A helical minibinder against a Saccharomycetales ribosomal protein/NADH dehydrogenase domain-containing protein

The starting design is a minibinder of 68 residues: DIEFLLRAIKIHVNFNFDFENEKDKKIANARIKKIRKIKDKKEKEKKLYKLERFIIKLIRRYRREREQ

Its target is a ribosomal protein/NADH dehydrogenase domain-containing protein from Saccharomycetales: MSQMFPKLPTGRFTRQFARLNNIANFPNSAVRVPATVNRLELVLKQNVQQGHMGLHQFKKWNLPTIQFHNPELCIVVKRVKVESKDEALKVPASLVINYTDGTSKTFDCKNKRSEDIMTQFIDLTGAEKVPDSEIPVWGRK

The binder's first helix lies across a largely nonpolar target surface that includes Leu20, Ile23, Leu63, Pro64, Phe68, Pro136 and Trp138. Its third helix approaches the target's Arg12 and Phe13. Every structure here is a prediction, and every outcome is inferred from those structures without measurement. Each step changes the parent, the best binder so far.

Step 1. The changes are arginine 7 to glutamine and leucine 48 to arginine. Arg7 rests on the target's Phe68 and hydrogen-bonds to its backbone; Leu48 has no stable contact. Predicted binding is reduced. No reliable pose emerges, so neither change can be singled out.

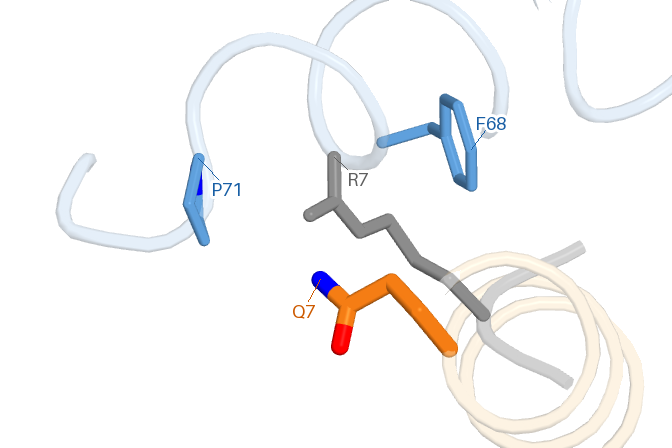
Arginine 7 to glutamine near Phe68 and Pro71, with the old side chain gray, the new one orange and target residues blue. In every panel, a dashed line is a polar contact in that particular model; the text goes by what most predictions agree on, which may be fewer bonds.

Step 2. This step changes phenylalanine 15 to leucine, leucine 48 to isoleucine, glutamate 52 to tyrosine and arginine 60 to lysine. On the target, position 15 meets Leu63, Pro64 and Gln67, position 52 meets Phe13, and position 60 nears the like-charged Arg12. Predicted binding is essentially unchanged, and the parent stays. In a shifted pose, Leu15 trades the target's Gln67 for Ile75, while Tyr52 reaches Gln16 and Leu20. Gains and losses may cancel.

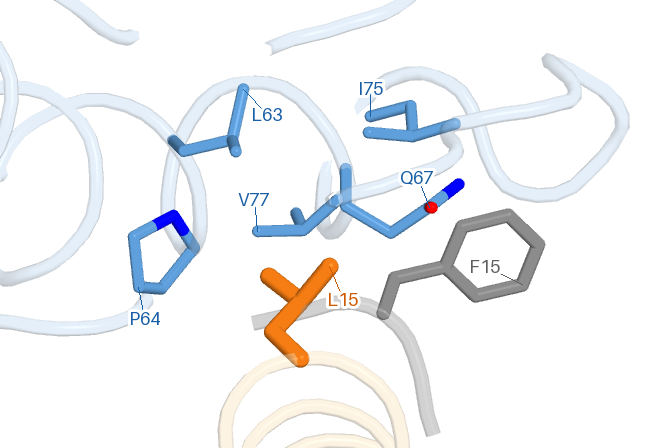
Phenylalanine 15 to leucine near the target's Leu63, Pro64 and Ile75, with the old binder laid onto the new pose.

Step 3. The first helix takes leucine 5 to alanine, arginine 7 to valine, isoleucine 9 to leucine and asparagine 16 to alanine. Leu5 contacts the target's Leu20 and Trp138, Arg7 its Phe68, and Ile9 its Leu20. The variant is predicted to bind more weakly. Its placement is uncertain, though lost nonpolar bulk at position 5 could contribute.

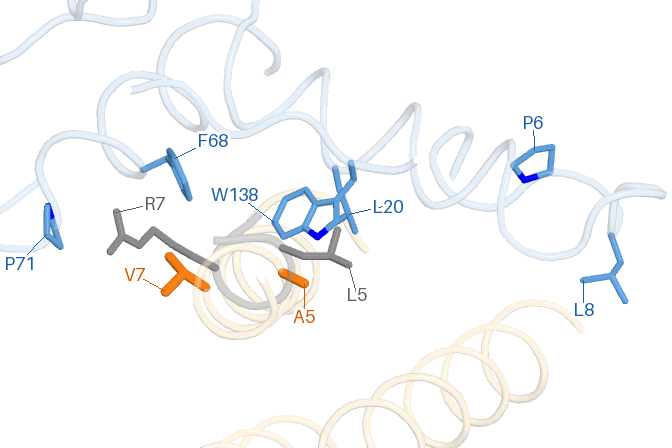
Leucine 5 to alanine and arginine 7 to valine beside the target's Leu20, Phe68 and Trp138.

Step 4. Phenylalanine 4 to leucine accompanies leucine 5 to methionine. Phe4 lies against the target's Phe68 and Pro136, and Leu5 against Leu20 and Trp138. Predicted binding is improved, making this the parent. Both positions keep their partners as the pose shifts, so the more flexible pair may simply fit better.

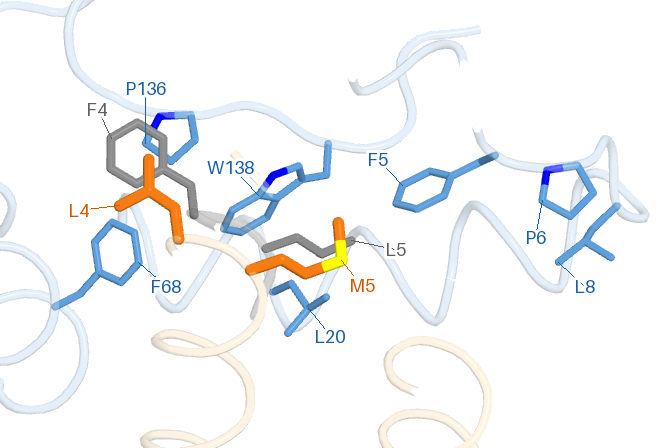
Phenylalanine 4 to leucine and leucine 5 to methionine near the target's Leu20, Phe68, Pro136 and Trp138.

Step 5. Next come leucine 4 to lysine, isoleucine 11 to valine and arginine 53 to lysine. On the target, Leu4 touches Phe68 and Pro136, Ile11 spans Ile23, Pro64, Gln67 and Phe68, and Arg53 nears Arg12. Predicted binding is about level, so the parent stands. Lys4 only grazes the target and Val11 retains just Ile23 and Pro64; relief of charge repulsion at position 53 might compensate.

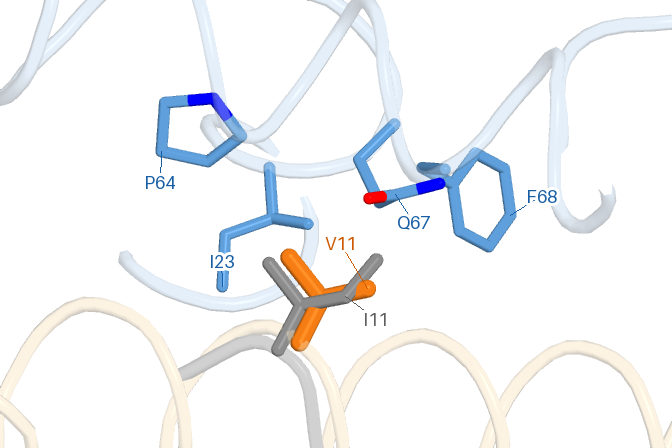
Isoleucine 11 to valine among the target's Ile23, Pro64, Gln67 and Phe68.

Step 6. The changes are glutamate 22 to glutamine, lysine 42 to aspartate and glutamate 52 to tyrosine. Only Glu52 has steady target partners, now Gln16 and Leu20. Predicted binding is unchanged, and nothing carries forward. Tyrosine meets the same residues, apparently to no advantage.

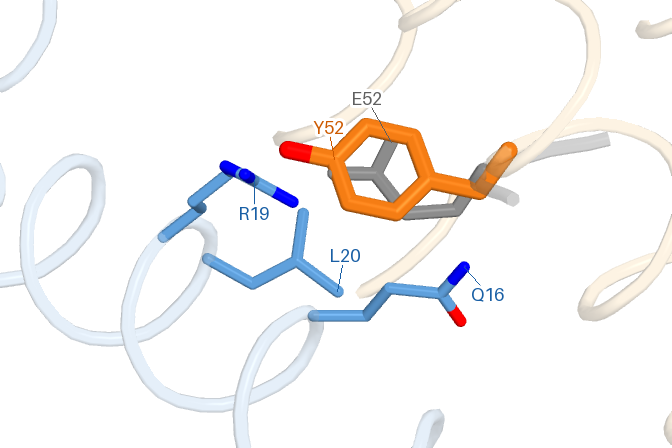
Glutamate 52 to tyrosine by the target's Gln16, Arg19 and Leu20.

Step 7. Alanine 8 to valine joins lysine 41 to leucine and tyrosine 49 to phenylalanine. Ala8 nestles against the target's Ile23, Phe68 and Trp138, and Tyr49 against Gln16. Weaker binding is predicted, with no dependable pose. Branched valine may crowd alanine's site, although the other changes could be responsible.

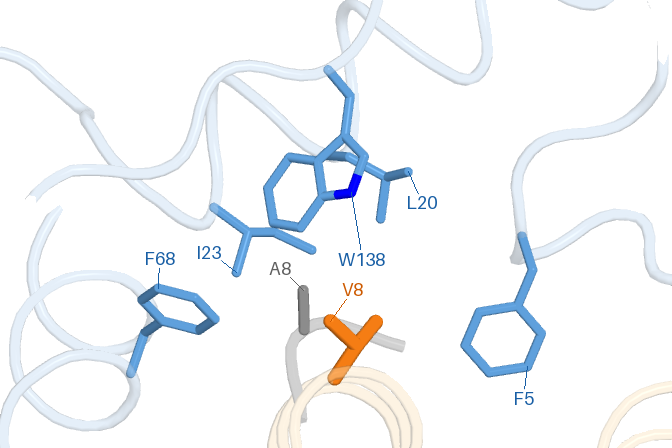
Alanine 8 to valine amid the target's Ile23, Phe68 and Trp138.

Step 8. This variant carries aspartate 1 to glycine, arginine 7 to valine and glutamate 52 to glutamine. On the target, Asp1 hydrogen-bonds to Trp138, Arg7 engages Phe68 and Pro71, and Glu52 meets Gln16 and Leu20. Predicted binding holds steady, and the parent remains. Gly1 bonds through its backbone and Gln52 keeps its partners. Val7 touches Phe68 without the hydrogen bond, which appears dispensable here.

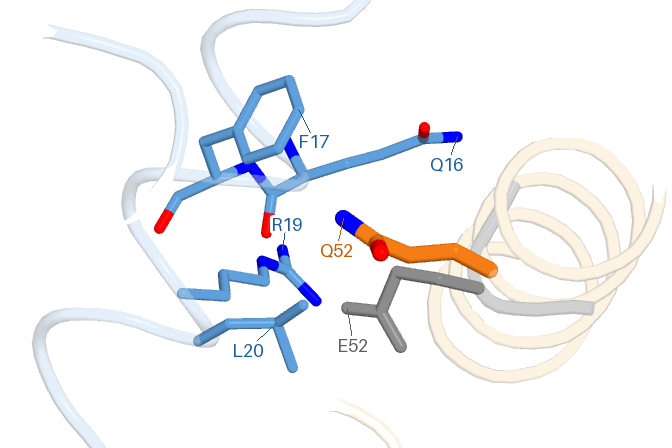
Glutamate 52 to glutamine beside the target's Gln16 and Leu20.

Step 9. Leucine 4 to valine and methionine 5 to arginine come with glutamate 45 to leucine. On the target, Leu4 covers Phe68 and Pro136, Met5 covers Leu20 and Trp138, and Glu45 brushes Phe5. Predicted binding is reduced. The pose is unresolved, but burying a charge at position 5 is a plausible cost.

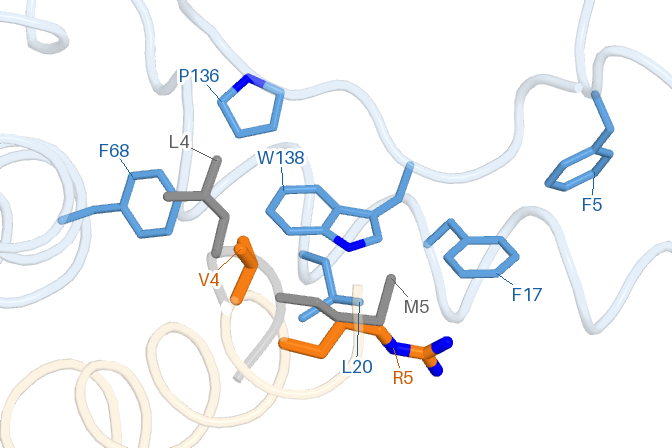
Methionine 5 to arginine and leucine 4 to valine near the target's Leu20, Phe68 and Trp138.

Step 10. The changes are arginine 7 to asparagine, asparagine 14 to lysine, glutamate 52 to tyrosine and isoleucine 56 to glutamate. Arg7 and Glu52 sit as in step 8, Asn14 has no lasting partner, and Ile56 skims the target's Gln16. This design is predicted to bind more tightly and becomes the parent. Asn7 lets go of the target, Tyr52 touches Leu20, and Glu56 grazes Arg19. Lys14 hydrogen-bonds to the target's Gln67 and the Ile75 backbone, a likely but unisolated source of the gain.

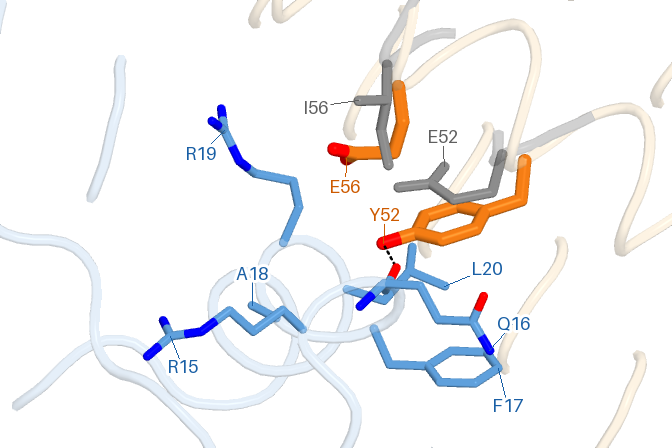
Glutamate 52 to tyrosine and isoleucine 56 to glutamate near the target's Gln16, Arg19 and Leu20.

Step 11. Aspartate 1 to glutamine is paired with methionine 5 to leucine. Asp1 now only brushes the target's Trp138, while Met5 contacts its Phe17 and Trp138. Predicted binding is unchanged, leaving the parent in place. Leu5 meets the target's Leu20 and Trp138, suggesting that either aliphatic side chain serves.

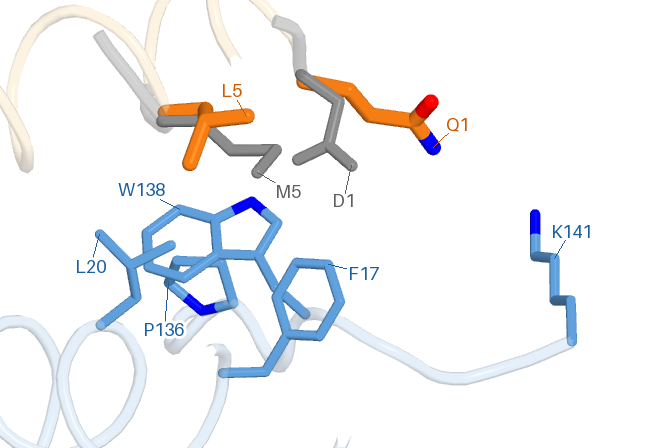
Methionine 5 to leucine and aspartate 1 to glutamine around the target's Phe17, Leu20 and Trp138.

Step 12. This step makes methionine 5 to phenylalanine, histidine 12 to valine, asparagine 16 to tyrosine and aspartate 18 to tyrosine. On the target, Met5 touches Phe17 and Trp138, His12 touches Ile23, Asn16 grazes Lys60, and Asp18 grazes Lys59 and Arg79. Predicted binding is reduced. Val12 and Tyr16 both reach the target's Arg19 and Ile23, but the new ring at position 5 leaves Trp138. That loss, or removing an acid near basic residues, may outweigh the added packing.

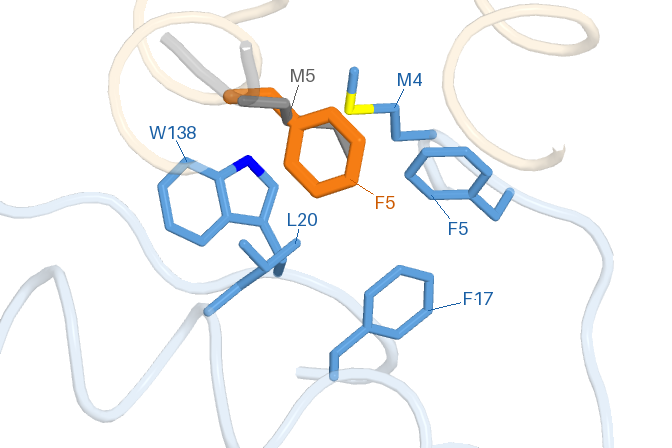
Methionine 5 to phenylalanine among the target's Phe5, Phe17, Leu20 and Trp138.

Step 13. The sole change is isoleucine 9 to alanine, at a position resting on the target's Leu20. The variant is predicted to bind more weakly. Alanine loses that contact, while binder Met5 leaves the target's Phe17 and Ala8 leaves Trp138. Isoleucine's bulk probably helps seat this stretch of helix.

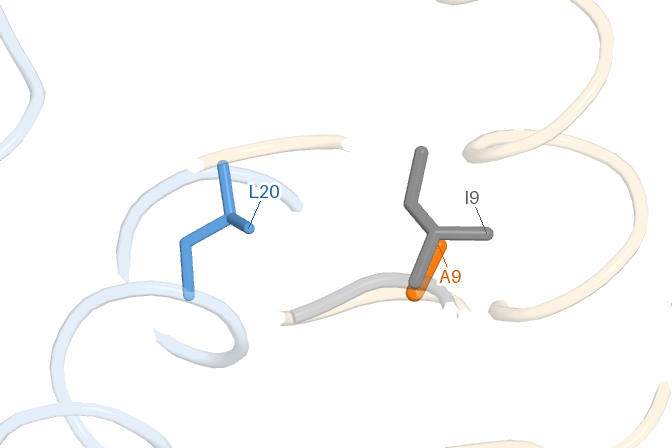
Isoleucine 9 to alanine opposite the target's Leu20.

Step 14. Tyrosine 52 to leucine alters another residue touching the target's Leu20. Predicted binding is improved, and leucine enters the parent. It contacts both Gln16 and Leu20, suggesting that a compact aliphatic group fits this target helix better than a ring.

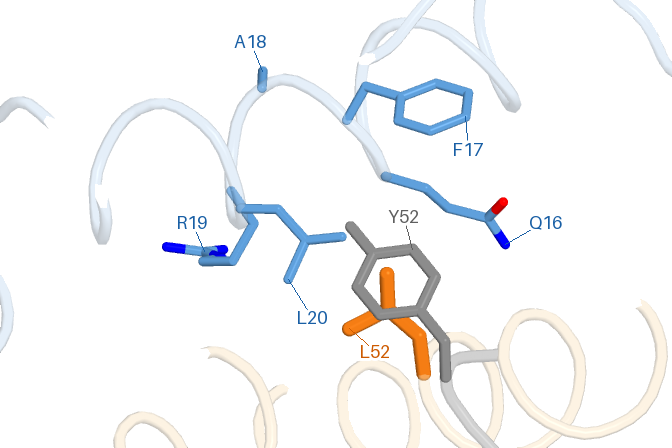
Tyrosine 52 to leucine by the target's Gln16, Arg19 and Leu20.

Step 15. Asparagine 7 to arginine, lysine 42 to aspartate and lysine 46 to glutamate replace residues without stable target contacts. Tighter binding is predicted, and all are carried forward. Arg7 regains the target's Phe68, including the backbone bond, and Pro71. Glu46 forms a salt bridge with the target's Arg12, while Asp42 stays free. Restored packing and complementary charge may both help.

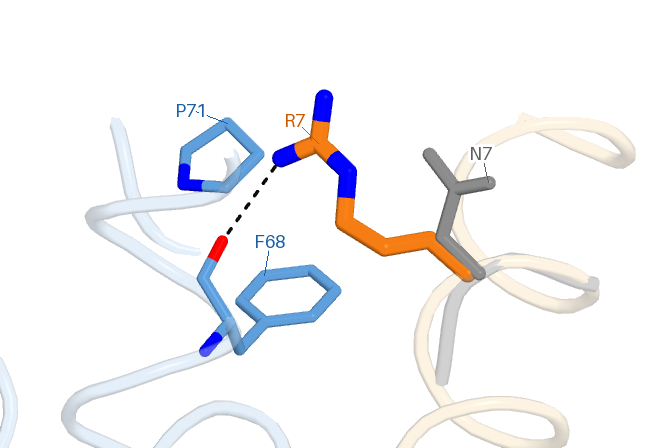
Asparagine 7 to arginine beside the target's Phe68 and Pro71.

Step 16. Leucine 52 to tyrosine replaces a side chain now lying against the target's Gln16, Arg19 and Leu20. Predicted binding is greatly reduced. Tyrosine keeps these partners and adds a hydrogen bond to the Gln16 backbone, but binder Lys50 and Arg53 lose the target's Phe13. The ring may displace the third helix, although contacts alone hardly explain so large a drop.

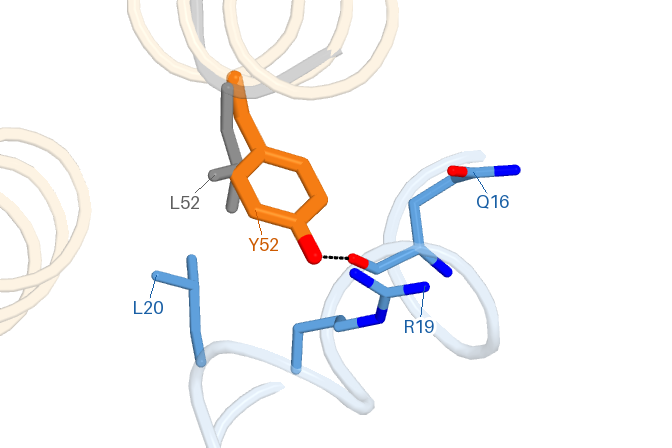
Leucine 52 to tyrosine against the target's Gln16, Arg19 and Leu20.

Step 17. The changes are arginine 7 to lysine, histidine 12 to methionine, lysine 14 to glutamate and phenylalanine 19 to glutamine. On the target, Arg7 engages Phe68 and Pro71, His12 meets Arg19 and Ile23, Lys14 bonds to Gln67 and Ile75, and binder Phe19 skims Gln46. Predicted binding is reduced. Lys7 keeps only Phe68 and Met12 adds Leu20. Glu14 loses lysine's bonds, and binder Phe15 leaves the target's Ile75 and Val77. Glutamate cannot donate a hydrogen bond to a backbone carbonyl, making it a plausible cause.

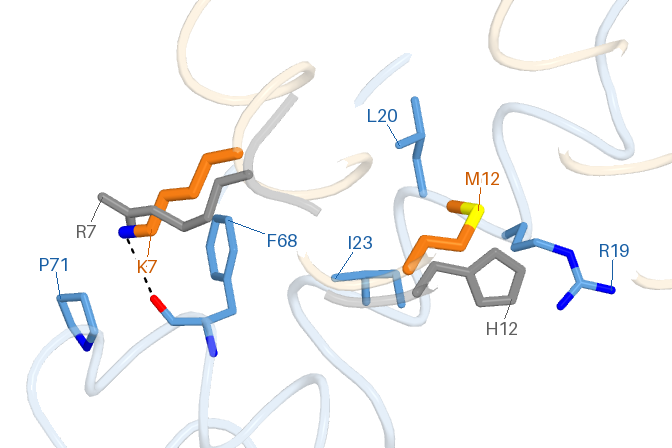
Histidine 12 to methionine and arginine 7 to lysine near the target's Arg19, Ile23 and Phe68.

The best design comes from step 15. It has a confidently modelled interface and is predicted to bind far more tightly than the start: DIELMLRAIKIHVKFNFDFENEKDKKIANARIKKIRKIKDKDEKEEKLYKLLRFIEKLIRRYRREREQ

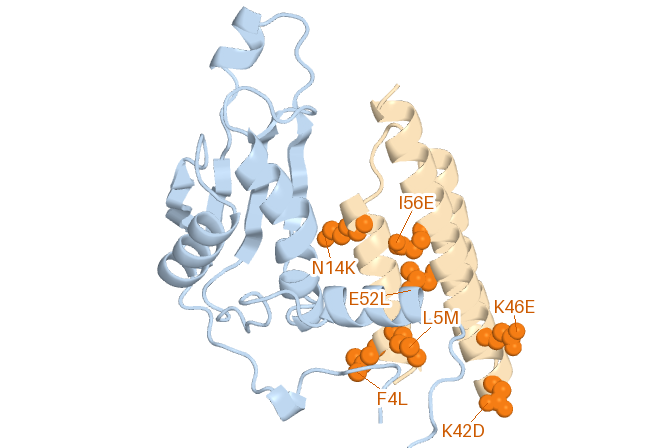
The final complex, with the target pale blue, the binder pale orange and side chains that differ from the start as orange spheres.

The predictions favor a nonpolar face on the binder's first helix: leucine 4 and methionine or leucine 5 near the target's Trp138, small alanine 8 against Ile23 and Phe68, bulky isoleucine 9 toward Leu20, and isoleucine 11 and phenylalanine 15 around Pro64. Long basic side chains appear to suit its edge, with lysine 14 bonding to the target's Gln67 and Ile75 and arginine 7, though not essential, reaching Phe68.

On the third helix, they favor leucine 52 against the target's Gln16, Arg19 and Leu20, with binder residues 49, 50 and 53 covering Phe13. Glutamates 46 and 56 complement the target's Arg12 and Arg19, though neither is tested alone. The clearest choices to avoid are alanine at 9 and tyrosine in place of leucine at 52. Evidence from combined changes also cautions against a tiny, charged or aromatic residue at 5, added bulk at 8 and an acid at 14.